The target is an integron protein from Acuticoccus.

Target sequence: MRRPVAATLAIVLTGLMAAVPPTFGATVTQDDSHDVLIEIGGDASVNACAQSGAVVDAGKDGAVVRRGPSEDYGLLDQLVDGTSVFVCATEGSWLAVVYGSGDCGVSEPWPEKKTYNGPCLSGWLPASRVKIIAG

Starting nanobody, numbered sequentially like the target: QVQLQESGGGLVQAGGSLRLSCAASGSPVSRLVMGWYRQAPGKEREFVAAILRGGSTKYADSVKGRFTISRDNAKNTVYLQMNSLKPEDTAVYYCAVIYFRGNEYDYWGQGTQVTVSS

Here is the predicted structure of the unmutated complex.
Amino acid sequence: MRRPVAATLAIVLTGLMAAVPPTFGATVTQDDSHDVLIEIGGDASVNACAQSGAVVDAGKDGAVVRRGPSEDYGLLDQLVDGTSVFVCATEGSWLAVVYGSGDCGVSEPWPEKKTYNGPCLSGWLPASRVKIIAG
Amino acid sequence: QVQLQESGGGLVQAGGSLRLSCAASGSPVSRLVMGWYRQAPGKEREFVAAILRGGSTKYADSVKGRFTISRDNAKNTVYLQMNSLKPEDTAVYYCAVIYFRGNEYDYWGQGTQVTVSS
Repeated sequence: MRRPVAATLAIVLTGLMAAVPPTFGATVTQDDSHDVLIEIGGDASVNACAQSGAVVDAGKDGAVVRRGPSEDYGLLDQLVDGTSVFVCATEGSWLAVVYGSGDCGVSEPWPEKKTYNGPCLSGWLPASRVKIIAG
Repeated sequence: QVQLQESGGGLVQAGGSLRLSCAASGSPVSRLVMGWYRQAPGKEREFVAAILRGGSTKYADSVKGRFTISRDNAKNTVYLQMNSLKPEDTAVYYCAVIYFRGNEYDYWGQGTQVTVSS
């Protein structure tokens, strides 16, 4: 199984403390379940997934959920219009989402940034296929 | 680690049916993209069918309409119902976790032989 090597480079940029857009790097943690792993949280003042939305314009083939933030990543799922998603990060034109039935555990703050390991599914959707509803 | 065990292969007359089973352990099949590949002697392994995490299915053109992939999440098992079998369906069939990123990343089991006699 190919693993992207997590290169942790802590670059401390001095300057304005403007809100950094949520830029999510492709740090992938291998696990035995073969789940897609995203890192979320790290701000105790907002929910771990700060926005929620619904799938729109899915078309006949559904909104494609992928293992990473580009069309080069493998297909995981196809979601129909109206599917609710939590939006947890943005990489270019792609959204890191958490979705599924029940409590996904992302509607509360996570003080430390960590890999999503809750009961719901995670993956990446094109931003053009999600209408933000809250956040 | 995910472990996959195929069963249900065998010898069958052309026009007949078989149902393959793939019992998985180590991860719920509902969290994976599961599917089947096959490899005939002297040929490259080819995609047969997949079932996505949400239950949507995909099929190779050569089996569409004759084969059906399904799963039972409670039993953690994926099935391939093969109807209207033809001699060209003869192959070793592999259950797989499919990444849709070239088959070198896929994980598959040891395989089960299907032989279709004319």

Every structure here is a prediction, and every verdict on binding comes from scoring those modelled interfaces, with nothing measured.

## Step 1: Positions 31, 56, 58 and 99

What happens with Arg31Glu, Ser56Asp, Lys58Arg and Tyr99Trp? The predicted loss is large, and no reliable complex emerges. In the starting design, CDR1's Arg31 forms a salt bridge with target Asp35, and CDR3's Tyr99 hydrogen-bonds to target His34. Glutamate could repel Asp35 and tryptophan may fit poorly, but the two CDR2 mutations could also contribute. The start remains the running best.

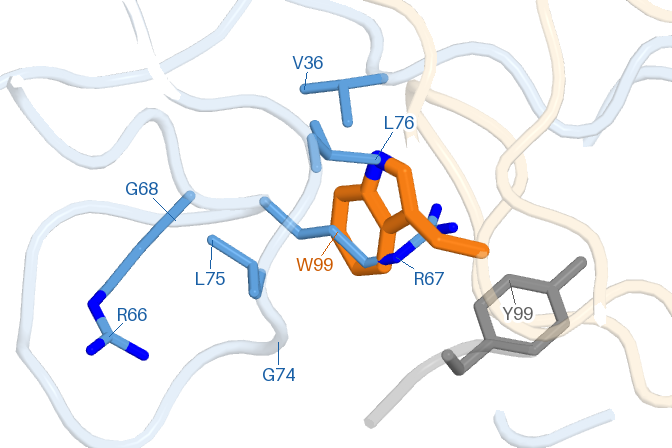
Tyr99Trp overlaid on the earlier pose near target Arg67 and Leu75, with the old side chain gray, the new one orange and target residues blue. These views use one predicted model apiece and draw its polar contacts as dashes; the description keeps to bonds found in a majority of the models.

## Step 2: Positions 29 and 56

How do Val29Ile and Ser56Phe fare? The score is essentially unchanged. Position 29 in CDR1 has no lasting target contact with either residue. In CDR2, Ser56 only grazes target Gln78, whereas phenylalanine rests against Gln78 and Val80, and binder Lys58 gains a hydrogen bond to Gln78. The added contacts bring no evident benefit, and neither mutation is kept.

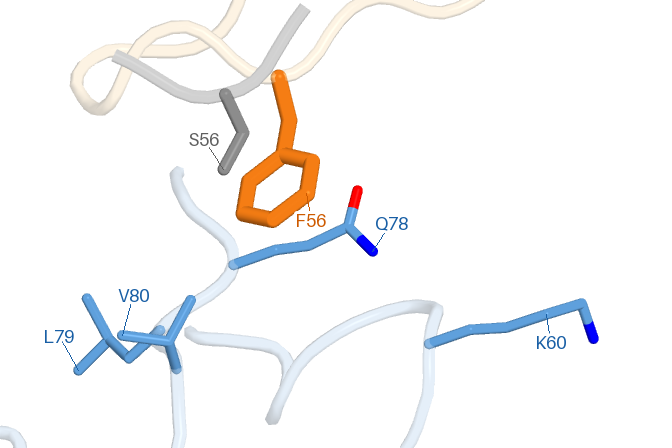
Ser56Phe beside target Gln78 and Val80.

## Step 3: Positions 52, 54, 56 and 99

Where do Leu52Val, Gly54Ser, Ser56Asn and Tyr99Leu leave the design? It ranks lower than the running best. Ser54 and Asn56 add hydrogen bonds from CDR2 to the target's Asp77–Gln78 stretch, but the shorter Val52 no longer reaches Gln78. Leu99 gives up the tyrosine's hydrogen bond to target His34 and only brushes Arg67. The lost contacts may outweigh the new polar ones, and the set is dropped.

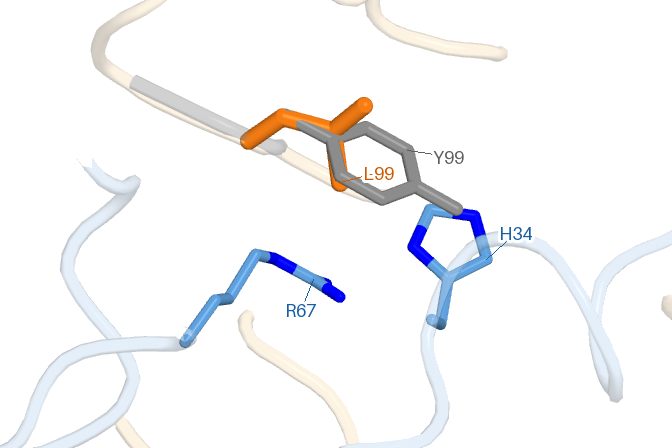
Tyr99Leu near target His34 and Arg67, with the old binder overlaid on the new pose.

## Step 4: Positions 31, 52 and 105

What comes of Arg31Ser, Leu52Ile and Tyr105Thr? The variant scores far below the running best and cannot be placed with confidence. Serine lacks the charge and reach with which Arg31 engages target Asp35 and the backbone of Pro119 and Cys120. Isoleucine may also sit differently against target Leu75, Asp77 and Gln78, while CDR3's Tyr105 has no stable contact to lose. Losing the arginine is a plausible but unproven cause.

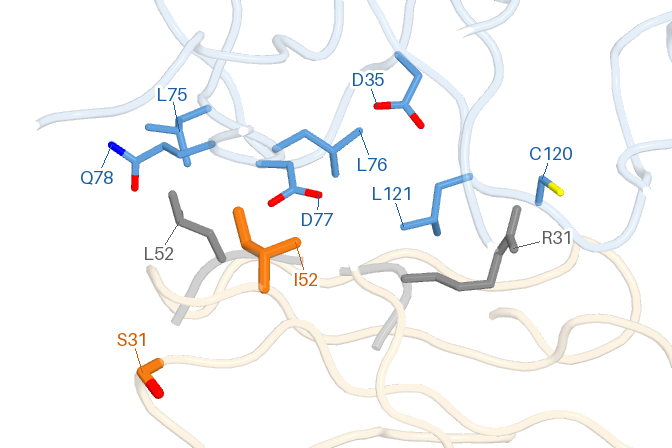
Leu52Ile and Arg31Ser with target Asp35, Leu75, Gln78 and Cys120.

## Step 5: Positions 32, 54 and 97

What is the effect of Leu32Gln, Gly54Leu and Val97Leu? The predicted effect is positive, and this becomes the running best. Leu54 retains the glycine's backbone hydrogen bond to target Asp77 and adds a side chain that lies against Asp77 and Leu121. As the binder resettles, its Arg53 gains a salt bridge to Asp77.

Positions 32 in CDR1 and 97 in CDR3 both lose contact with target His34, and binder Tyr99 loses its hydrogen bond there. The tighter CDR2 fit is therefore the likelier source of the gain, though it is not tested alone.

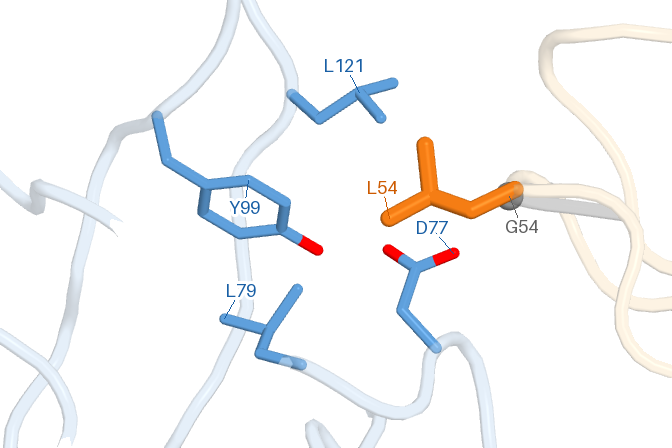
Gly54Leu near target Asp77 and Leu121, with the old binder overlaid on the new pose.

## Step 6: Positions 54, 98, 101 and 105

How does the design respond to Leu54Val, Ile98Trp, Arg101Tyr and Tyr105Met? It is inferior by the score, so the step 5 design stays. Val54 still meets target Asp77 but falls short of Leu121, which may cost useful hydrophobic contact. In CDR3, Tyr101 loses the arginine's contact with target Tyr73, and positions 98 and 105 go from faint contacts to none that persist.

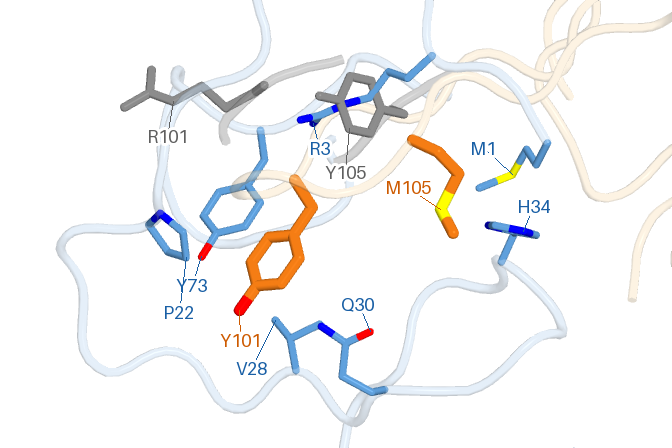
Arg101Tyr and Tyr105Met with target Arg3, Val28, Gln30 and Tyr73, the old binder overlaid on the new pose.

## Step 7: Positions 53, 100 and 105

What do Arg53Asn, Phe100Tyr and Tyr105Trp bring? They bring a large predicted loss, with no dependable binding arrangement. In the running best, Arg53 lies along target Leu76 and Leu121, pairs with Asp77, and hydrogen-bonds to the target's own Tyr99 and the Ser122 backbone. Short, neutral asparagine is unlikely to replace that network. The new hydroxyl at CDR3 position 100, beside target Gly74, and the larger ring at 105 may also matter.

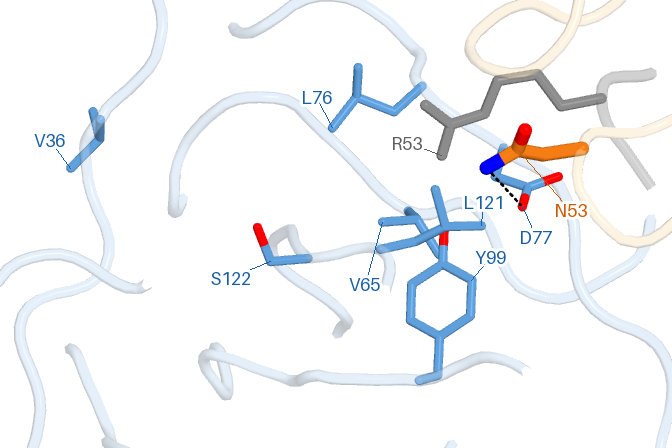
Arg53Asn among target Leu76, Asp77, Tyr99, Leu121 and Ser122.

## Step 8: Positions 32, 58, 99 and 104

Where does a variant with Gln32Tyr, Lys58Asp, Tyr99Gly and Glu104Arg rank? It ranks much lower than the running best. Tyr32 gains contact with target Gln30 and His34, but Gly99 has no ring to lay against target Arg67. Asp58 makes only a glancing contact, and Arg104 no consistent one. Binder Arg31 also loses its hydrogen bonds to the target's Pro119 and Cys120 backbone, suggesting that the disruption spreads beyond the mutated sites.

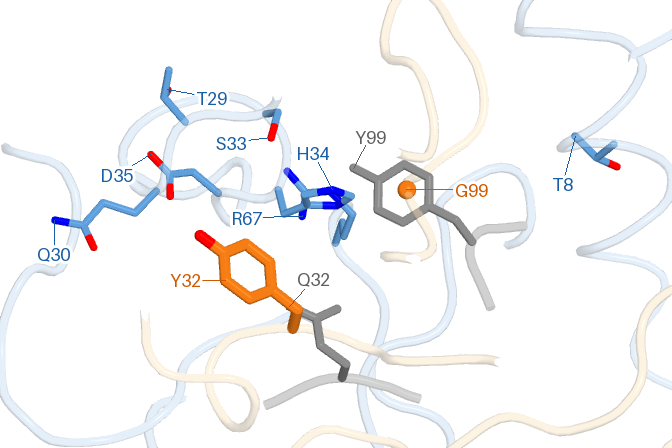
Tyr99Gly and Gln32Tyr near target Gln30, His34 and Arg67.

## Step 9: Positions 56, 58, 99 and 105

What follows from Ser56Leu, Lys58Thr, Tyr99Glu and Tyr105Val? The predicted effect is strongly negative, and all are discarded. Glu99 hydrogen-bonds to target His34 and, through its backbone, to Arg67, but loses the ring's packing against that arginine. Leu56 settles on target Gln78 as binder Leu52 leaves it, while positions 58 and 105 contribute little before or after. These contacts do not readily explain so large a drop.

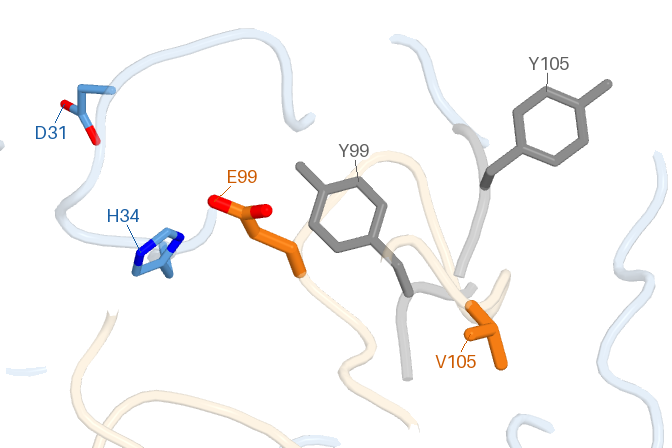
Tyr99Glu and Tyr105Val with target Asp31 and His34, the old binder overlaid on the new pose.

## Step 10: Positions 27, 56 and 98

How do Ser27Gly, Ser56Asn and Ile98Leu compare with the running best? Together they score below it and are not kept. Position 27 in CDR1 stays free of lasting contacts, Asn56 sits more firmly against target Gln78, and Leu98 skims Arg67 as isoleucine does. Binder Arg31 even regains contact with target Leu121. The contacts leave the loss unexplained, though glycine might make CDR1 more flexible.

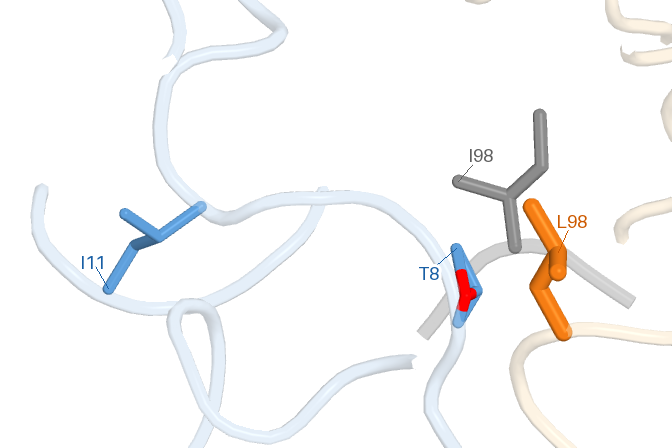
Ile98Leu with target Thr8 and Ile11.

## Step 11: Positions 101 and 104

What happens when CDR3 takes Arg101Ser and Glu104Gln? The result is superior by the score and becomes the running best. Ser101 trades the arginine's contact with target Tyr73 for light touches on Asp72 and Gly74, and Gln104 now brushes Arg67.

The clearer gains lie elsewhere. Binder Val2 returns to target His34, binder Tyr99 recovers its hydrogen bond to it, and Gln32 bonds to target Asp35, although Arg53 loses a backbone bond to target Leu76. Removing the two charged side chains may let the loops seat better, but their separate roles are unknown.

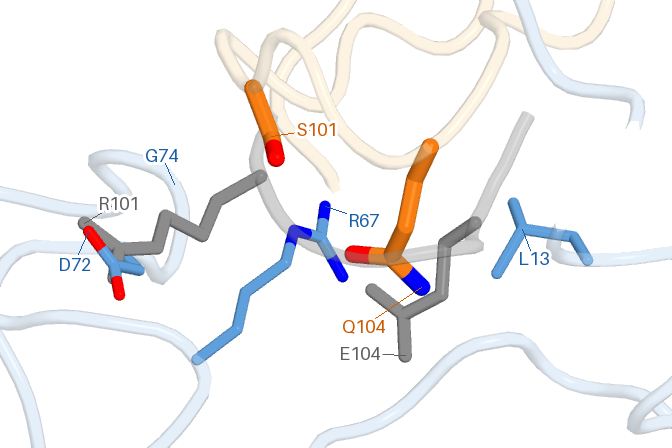
Arg101Ser and Glu104Gln near target Arg67, Asp72 and Gly74, with the old binder overlaid on the new pose.

## Step 12: Positions 33, 52 and 104

What is the result of Val33Trp, Leu52Thr and Gln104Phe? The design falls far below the running best, and its placement on the target is uncertain. CDR1's Val33 rests on target Leu76, where tryptophan may be too bulky. Threonine offers less hydrophobic surface than Leu52 for target Leu75 and its neighbors, and Phe104 replaces a residue with only marginal contact. The cause cannot be assigned to any one mutation.

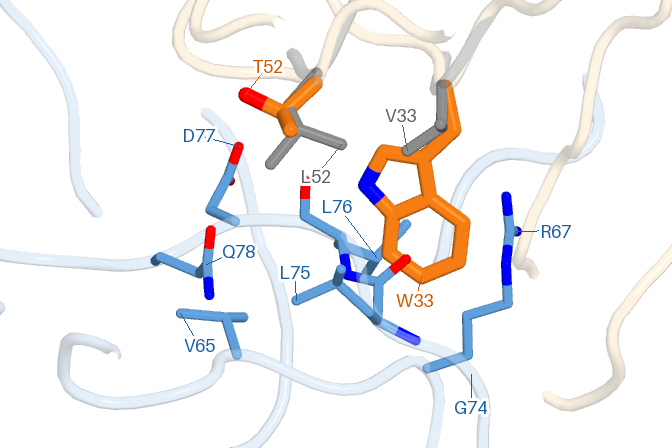
Leu52Thr and Val33Trp overlaid on the earlier pose near target Leu75, Leu76 and Gln78.

## Step 13: Positions 27, 28, 32 and 97

How do Ser27Glu, Pro28Asn, Gln32Leu and Leu97Val turn out? They give a predicted gain, and all are carried into the new running best. Ser27 bonds only to the backbone of target Ser33, whereas the longer Glu27 lies against both Ser33 and His34 and hydrogen-bonds to each. Asn28, like the proline, makes no lasting contact.

Leu32 and Val97 restore the starting residues and both touch target His34, though Leu32 gives up the glutamine's hydrogen bonds. Binder Tyr107 joins them at His34, and Arg31 adds packing against target Asp35. Fuller enclosure of this target loop may explain the improvement.

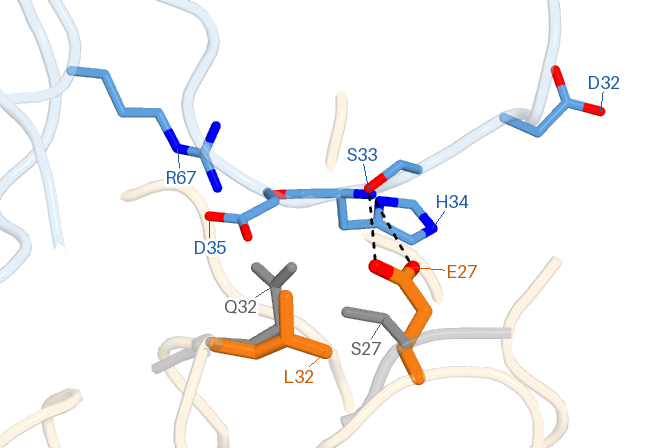
Ser27Glu and Gln32Leu beside target Ser33, His34 and Asp35.

## Step 14: Positions 52, 53 and 100

What do Leu52Ser, Arg53Gly and Phe100Tyr do? The variant is markedly inferior by the score. Gly53 retains only a faint touch on target Asp77 in place of the arginine's network, and Ser52 bonds to the target's Leu76 backbone but leaves Leu75 and Gln78. The binder adopts a different orientation, moving position 100 from target Gly74 and Leu75 to Thr83 and Gly100. This suggests that the replaced side chains together help hold it in place.

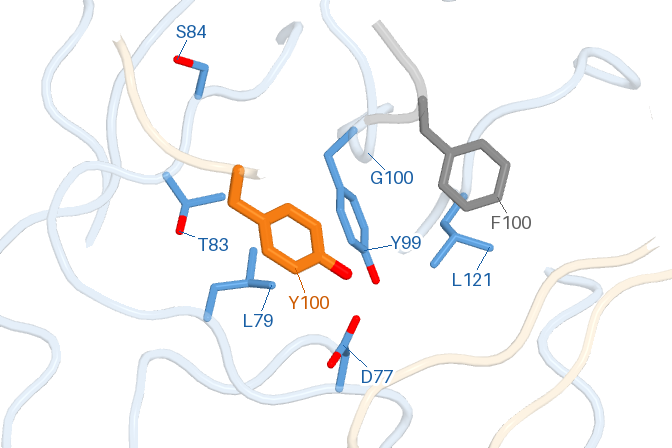
Phe100Tyr near target Thr83 and Gly100, with the old binder overlaid on the new pose.

## Step 15: Positions 53 and 99

How does the design take Arg53Lys and Tyr99Phe? The predicted loss is large, and the modelled complex is unreliable. Lysine keeps the positive charge but lacks the broad guanidinium group that lets arginine bond to several partners around target Asp77. Phenylalanine keeps the ring but lacks the hydroxyl for bonding to target His34. At least one of these conservative mutations appears poorly tolerated, and neither is kept.

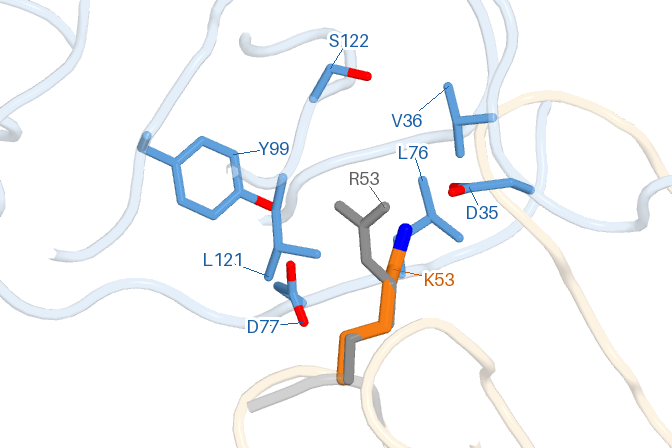
Arg53Lys overlaid on the earlier pose among target Asp77, Tyr99, Leu121 and Ser122.

## What the target wants

The step 13 design is the best overall, ranking far higher than the start with a confidently predicted interface. Its net mutations are Ser27Glu, Pro28Asn, Gly54Leu, Arg101Ser and Glu104Gln.

Final sequence: QVQLQESGGGLVQAGGSLRLSCAASGENVSRLVMGWYRQAPGKEREFVAAILRLGSTKYADSVKGRFTISRDNAKNTVYLQMNSLKPEDTAVYYCAVIYFSGNQYDYWGQGTQVTVSS

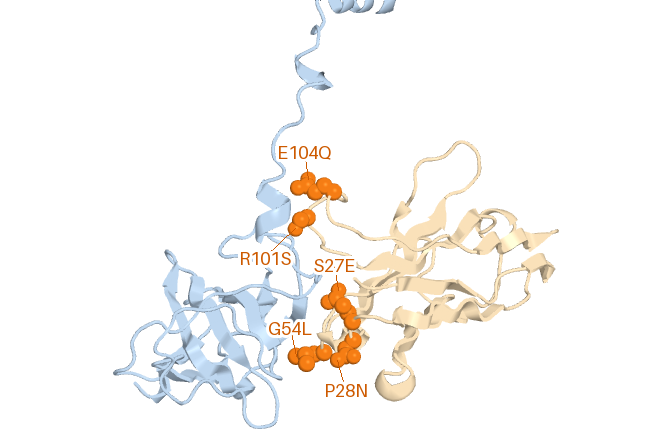
The final complex, with the target pale blue, the binder pale orange and side chains that differ from the start as orange spheres.

The predictions favor two binder arginines: Arg31 for target Asp35 and the Pro119–Cys120 backbone, and Arg53 for target Asp77, Tyr99 and Ser122. They favor hydrophobic side chains along the target's Gly74–Gln78 stretch, namely binder Val33, Leu52, Phe100 and Leu54, which also reaches target Leu121. Target His34 is best served by binder Tyr99 and Glu27 for hydrogen bonds, with Val2, Leu32, Val97 and Tyr107 around it. A small polar residue at binder position 101 and a neutral one at 104 are favored as a pair.

The predictions argue against replacing binder Arg31, Leu52, Arg53 or Tyr99, since every variant that does so ranks lower, although always with other mutations present. Extra contact from position 56 shows no predicted benefit.